Biochemist: The binder covers a mostly helical surface, rich in lysine and arginine, on a carboxymuconolactone decarboxylase-like domain-containing protein.

The target sequence is: MNCQDIEKIGKIQSDRKTANEFYSKNSEVYRSFVSMERKTYSNGELEKRYKEMIAIGISIIINCESCLEWHIKEALRSGASEKQIIEAIEVGIEMGGGPATVSARFAMKVLKYYQQKA

The starting design, a 67-residue minibinder, is: NELAVLQAEQAILDAIADKNEDYIEEYVVAENKVEDLYDEGGSAEEIAELAAEKIEEFEEKVEKAEQ

How do they meet?

Structural biologist: Mainly through the binder's first two helices, whose acidic side chains pair with target Lys17, Arg38, Lys73, Arg77 and Lys117. All structures and outcomes here are computed, and none is measured. Each round swaps binder residues in the reference, the best design so far, and is judged against it.

Biochemist: What do Glu21Gln, Glu31Asp, Glu35Trp and Tyr38Gln do?

Structural biologist: They are predicted to be very harmful. Originally, loop residue Glu21 hydrogen-bonds to target Ser32, while on helix 2, Glu31 pairs with target Arg38, Glu35 with target Lys73 and Arg77, and Tyr38 rests on that same Arg77. The variant has no reliable placement, so lost charge pairing is only a plausible cause.

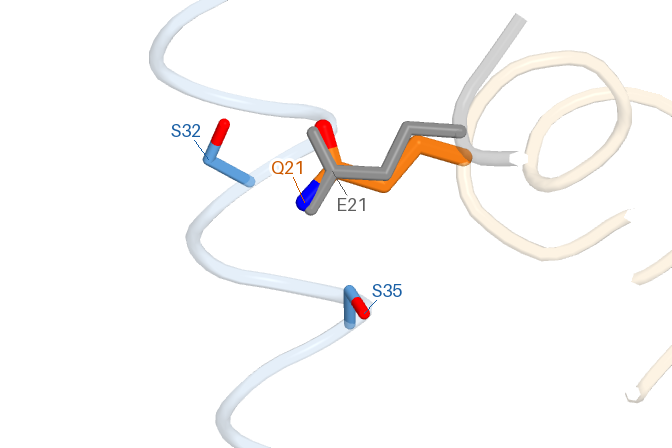
Glu21Gln beside target Ser32 and Ser35, with the old side chain gray, the new one orange and target residues blue. These views use one predicted model apiece and draw its polar contacts as dashes; only those that persist from model to model count as bonds in the text.

Biochemist: And Ala11Asp, Val28Phe and Val29Ile?

Structural biologist: That set is computed to be unfavorable. Binder Ala11 has no lasting contact, but the helix 2 valines lie against target Asn20, Glu21 and Ser24. Larger side chains may crowd them, though the new complex is too uncertain to tell.

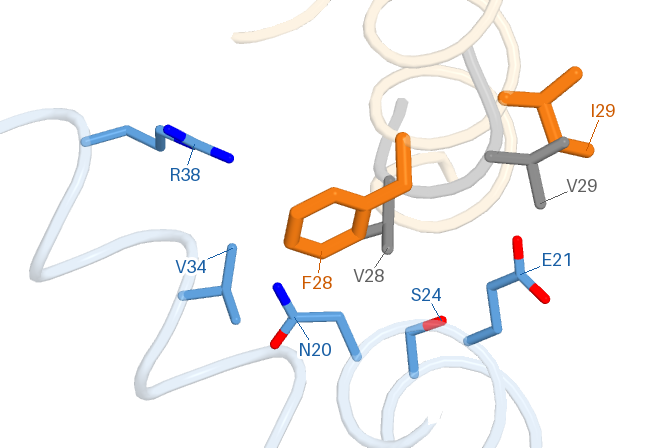
Val28Phe and Val29Ile with target Asn20, Glu21 and Ser24.

Biochemist: What about Glu2Asn with Glu9Asn, on helix 1?

Structural biologist: The pair is predicted to be harmless, without a gain, so the reference stays. Position 2 still leans on target Arg77. Position 9 gives up its salt bridge there but also sheds a like charge near target Glu74, and those effects may cancel.

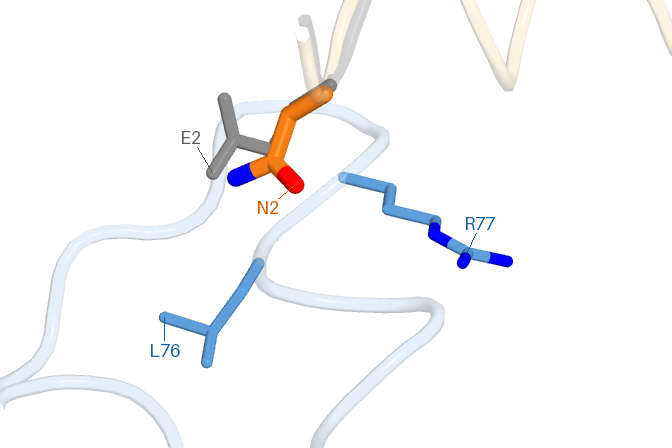
Glu2Asn with target Leu76 and Arg77.

Biochemist: And Glu2Asn with Leu13Gln?

Structural biologist: This is predicted to be helpful and becomes the reference. Both helix 1 positions keep their partners, target Arg77 and Arg38 respectively, while binder Tyr38 gains a backbone hydrogen bond to target Lys117. The contacts at the swapped sites don't explain the improvement.

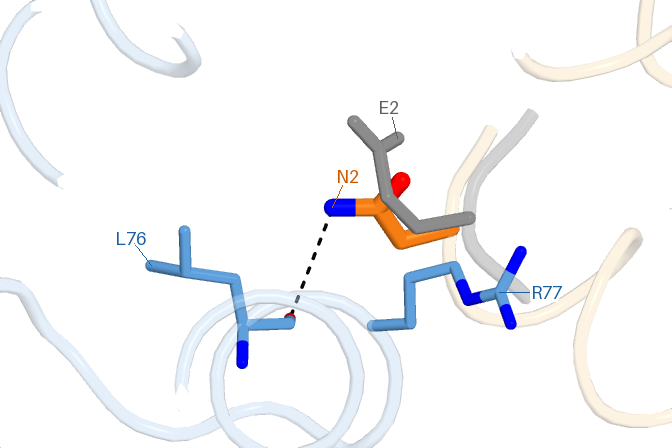
Glu2Asn beside target Leu76 and Arg77.

Biochemist: How do Leu6Phe and Glu21His fare?

Structural biologist: They are computed to be unfavorable. On helix 1, phenylalanine keeps leucine's contact with target Lys48 but loses target Ser78. The loop histidine hydrogen-bonds to target Ser32 but leaves target Ser35, and binder Tyr38 comes off target Lys73. These losses may outweigh the new contacts.

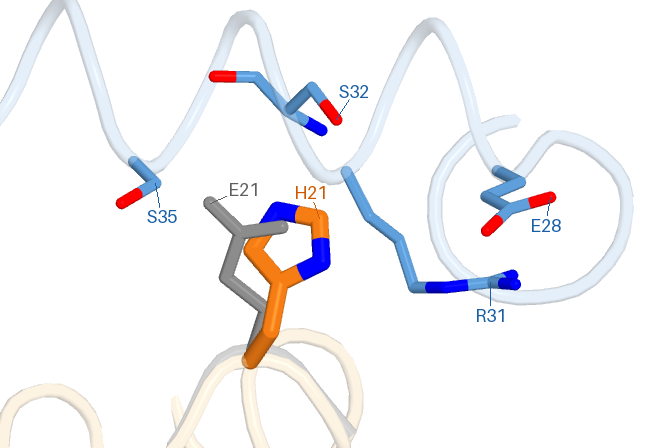
Glu21His with target Arg31, Ser32 and Ser35.

Biochemist: What of Asp18Glu, Glu25Thr and Asn32His?

Structural biologist: Together they are predicted to be severely harmful. In the reference, binder Asp18 pairs with target Arg38, Glu25 lies on target Ser24 and Lys25, and Asn32 hydrogen-bonds to the backbone of target Lys17. Histidine may not reproduce that amide's geometry, but there is no dependable structure to check.

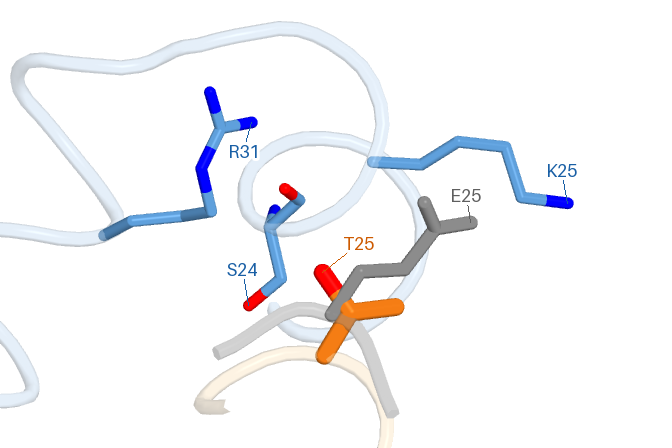
Glu25Thr with target Ser24, Lys25 and Arg31.

Biochemist: And Glu21Tyr, Glu25Gln, Val28Asp and Tyr38Gln?

Structural biologist: The round is computed to be strongly unfavorable, and the binder's placement becomes uncertain. Binder Val28 normally nestles against target Asn20, Glu21 and Ser24, where aspartate could be repelled by the glutamate. Removing the Tyr38 ring from target Lys73 and Arg77 may also cost.

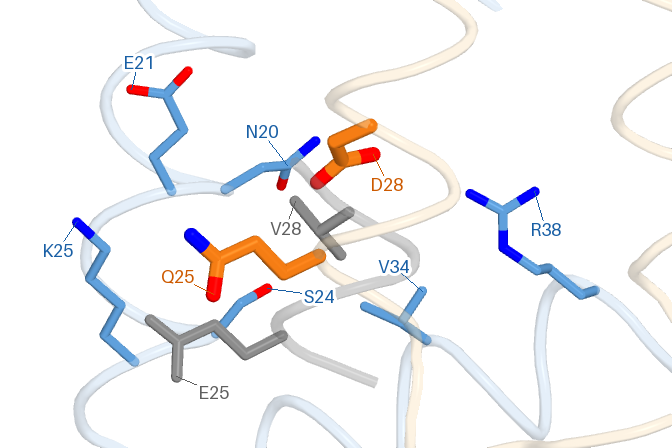
Val28Asp and Glu25Gln with target Asn20, Glu21, Ser24 and Lys25.

Biochemist: What happens with Asp18Gly, Glu25Tyr and Glu35Asp?

Structural biologist: They are computed to be favorable, and all are kept. Glycine forfeits the salt bridge to target Arg38, but tyrosine extends position 25's packing to target Glu21. The shorter Asp35 leaves target Trp70 and the like-charged Glu74, and pairs with target Lys17 as well as Lys73 and Arg77. Better charge matching may contribute, though no swap is isolated.

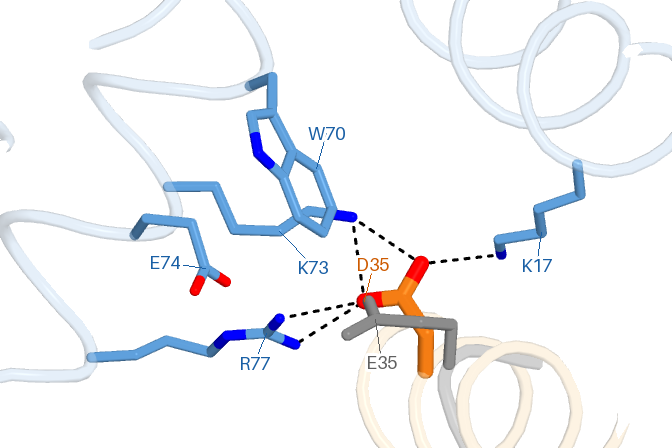
Glu35Asp among target Lys17, Trp70, Lys73, Glu74 and Arg77.

Biochemist: Then Tyr25Gln with Asn32Tyr?

Structural biologist: That pair is predicted to be very harmful, with no trustworthy complex. It removes the ring lying across target Glu21, Ser24 and Lys25, and the amide linking target Lys17 and Glu21. Tyrosine may be too bulky at position 32, but either swap could be responsible.

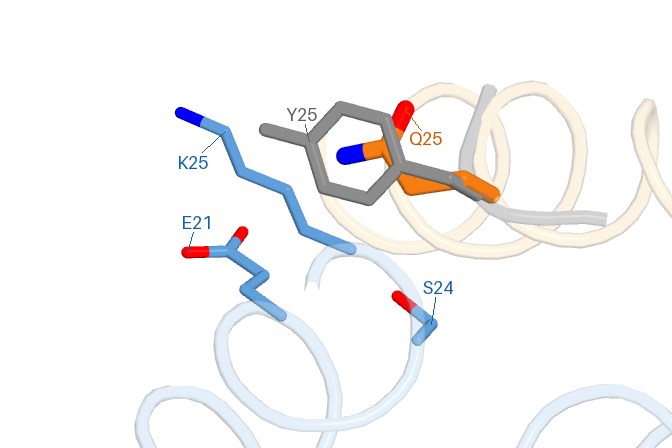
Tyr25Gln with target Glu21, Ser24 and Lys25.

Biochemist: How about Glu9Phe, Tyr25His, Tyr27Arg and Tyr38Thr?

Structural biologist: The combination is computed to be unfavorable. Phenylalanine reaches target Arg77 and histidine adds hydrogen bonds to target Glu21 and Ser24. However, the helix 2 arginine loses target Val34 and puts positive charge beside target Arg38, while threonine drops the contacts with target Arg77 and Lys117. Those costs probably dominate.

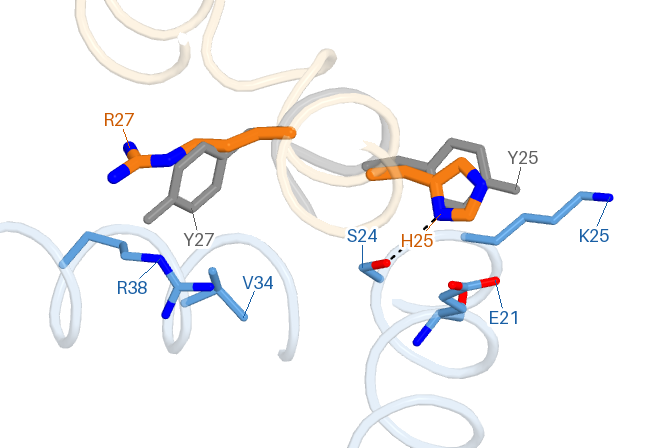
Tyr25His and Tyr27Arg with target Glu21, Ser24, Val34 and Arg38.

Biochemist: And Gln13Trp, Ala17Gln and Val29His?

Structural biologist: These are predicted to be harmful. Tryptophan lies on target Ser35 and Arg38 but lacks glutamine's hydrogen bond to target Ser42, and position 17 leaves that arginine. Histidine trades packing against target Glu21 for a hydrogen bond. Binder Ile24, Tyr27 and Val28 also lose packing, suggesting a looser fit.

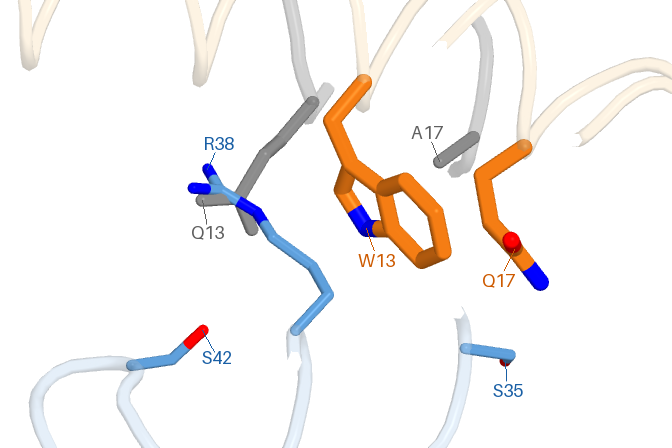
Gln13Trp and Ala17Gln with target Ser35, Arg38 and Ser42.

Biochemist: What do Asn2Gly, Val5Glu, Gln13Arg and Asp36Asn do?

Structural biologist: Their effect is computed to be unfavorable. Positions 2 and 5 let go of target Arg77, and the new arginine brings a like charge near it. On helix 2, position 36 exchanges its salt bridge to target Lys17 for a hydrogen bond. Both of those charge changes seem ill suited to this basic surface.

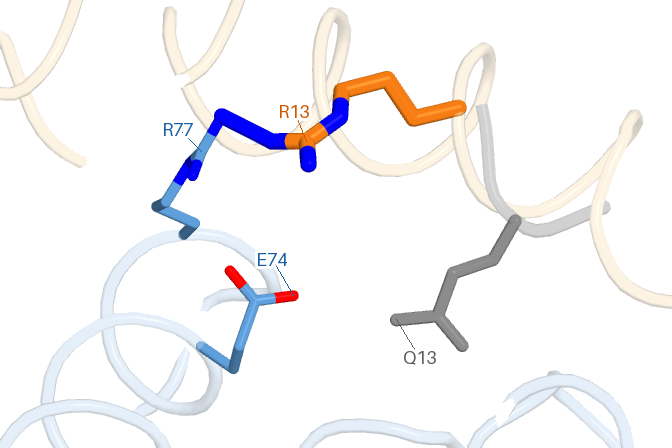
Gln13Arg near target Glu74 and Arg77, with the old binder laid onto the new pose.

Biochemist: And Gln10Glu, Ala17Leu, Asn20Gly and Glu66Lys?

Structural biologist: This set is predicted to be helpful and carries forward. On helix 1, leucine keeps alanine's contact with target Arg38, perhaps covering more of its aliphatic stem, and Glu10 only grazes target Asn43. Binder Tyr27 gains a hydrogen bond to that arginine as binder Gln13 leaves it. Loop position 20 and helix 3 position 66 have no stable target contact, so their role is unclear.

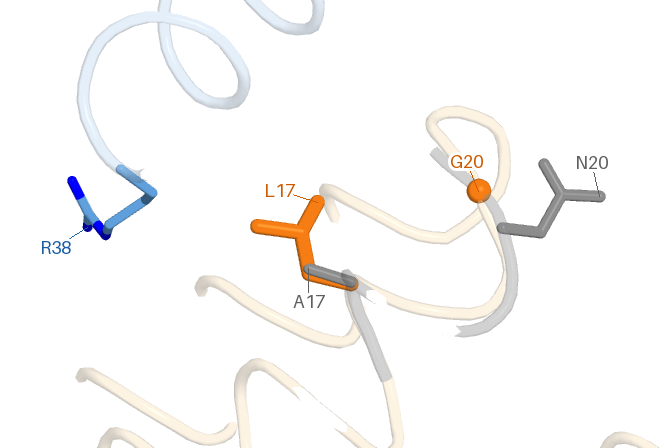
Ala17Leu and Asn20Gly with target Arg38.

Biochemist: What about Glu9Ser, Lys19Glu, Asp22Glu and Lys54Val?

Structural biologist: They are computed to be favorable, giving a new reference. Serine removes both a salt bridge to target Arg77 and a like charge near target Glu74. The other sites make no persistent contact before or after. Binder Glu21 now pairs with target Arg38 as Tyr27 withdraws, and binder Val28 reaches target Val34. A more negative binder may suit this surface, but the cause is unresolved.

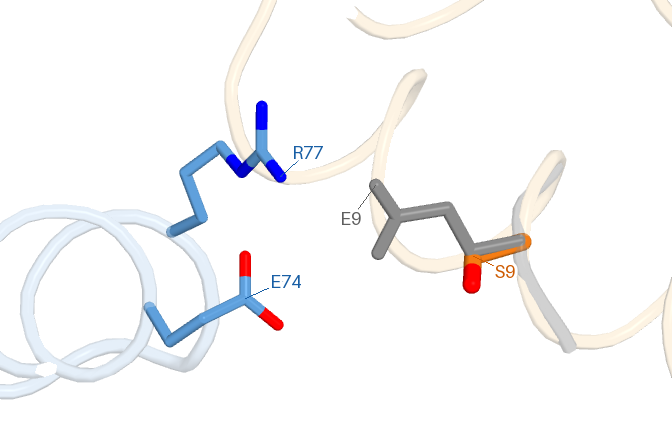
Glu9Ser with target Glu74 and Arg77.

Biochemist: How do Leu6Tyr, Leu17Glu and Tyr38Ala fare?

Structural biologist: They are predicted to be harmful. Tyr6 gains a hydrogen bond to target Asn43, but Glu17 merely brushes target Arg38, and alanine surrenders nearly all of tyrosine's contact with target Lys73, Arg77 and Lys117. Lost packing is a likely explanation.

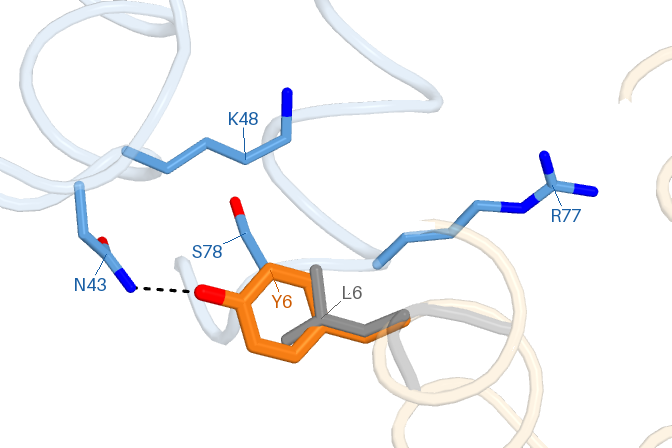
Leu6Tyr with target Asn43, Lys48, Arg77 and Ser78.

Biochemist: And Glu10Asp with Ile24Ser?

Structural biologist: The pair is computed to be about neutral, so the reference stands. Position 10 loses only a faint touch on target Asn43. On helix 2, serine keeps target Arg31 and Val34, and its hydrogen bond to that arginine's backbone may offset losing target Ser35.

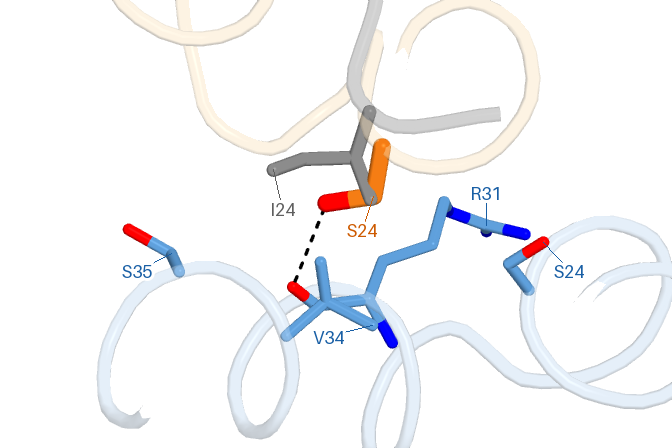
Ile24Ser with target Arg31, Val34 and Ser35.

Biochemist: What of Glu10Gln, Ile24Arg, Val29Ile and Asp39Asn?

Structural biologist: That round is predicted to be severely harmful, leaving no credible bound arrangement. Arginine at position 24 could repel target Arg31, and neutralizing Asp39 on helix 2 would remove salt bridges to target Lys17, Lys73 and Lys117. Isoleucine might also crowd target Glu21.

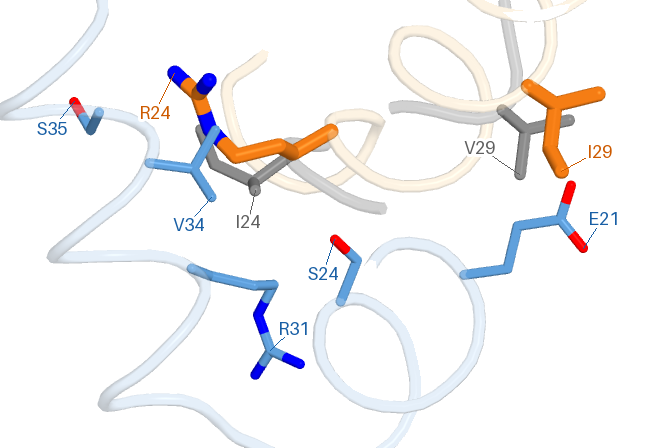
Ile24Arg and Val29Ile with target Glu21, Arg31, Val34 and Ser35.

Biochemist: Which design is best overall?

Structural biologist: The one carrying Glu2Asn, Glu9Ser, Gln10Glu, Leu13Gln, Ala17Leu, Asp18Gly, Lys19Glu, Asn20Gly, Asp22Glu, Glu25Tyr, Glu35Asp, Lys54Val and Glu66Lys. It is computed to be far more favorable than the start, with a confidently modelled interface.

Its sequence is: NNLAVLQASEAIQDAILGEGEEYIYEYVVAENKVDDLYDEGGSAEEIAELAAEVIEEFEEKVEKAKQ

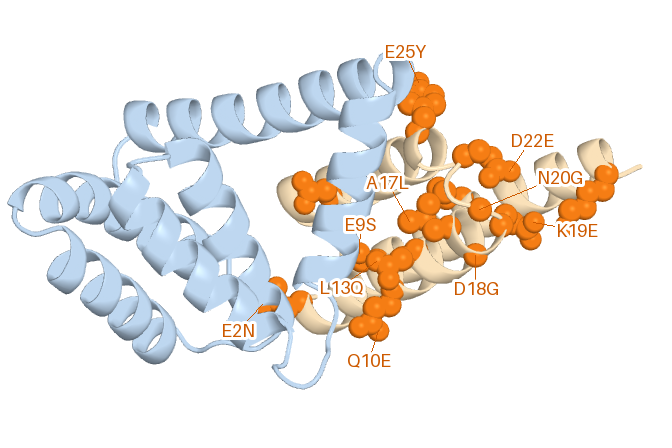
The final complex, with the target pale blue, the binder pale orange and side chains that differ from the start as orange spheres.

Biochemist: So what does this target want from a binder?

Structural biologist: The predictions favor an interface carried by helix 2. Aspartates at 35, 36 and 39 meet the target's cluster of Lys17, Lys73, Arg77 and Lys117. Tyrosines at 25 and 38 supply broad packing, compact valines at 28 and 29 fit against target Glu21, and Asn32 hydrogen-bonds to target Lys17 and Glu21. Elsewhere, binder Gln13, Leu17 and Glu21 surround target Arg38, while Asn2 and Val5 rest on target Arg77. Position 24 accepts isoleucine or serine.

The predictions disfavor designs with arginine at 13, 24 or 27, rings at 6, more bulk at 28, 29 or 32, neutralized acids at 35, 36 or 39, or a replacement for binder Glu21 or Tyr38. Those swaps all come bundled with others, so each warning is an inference.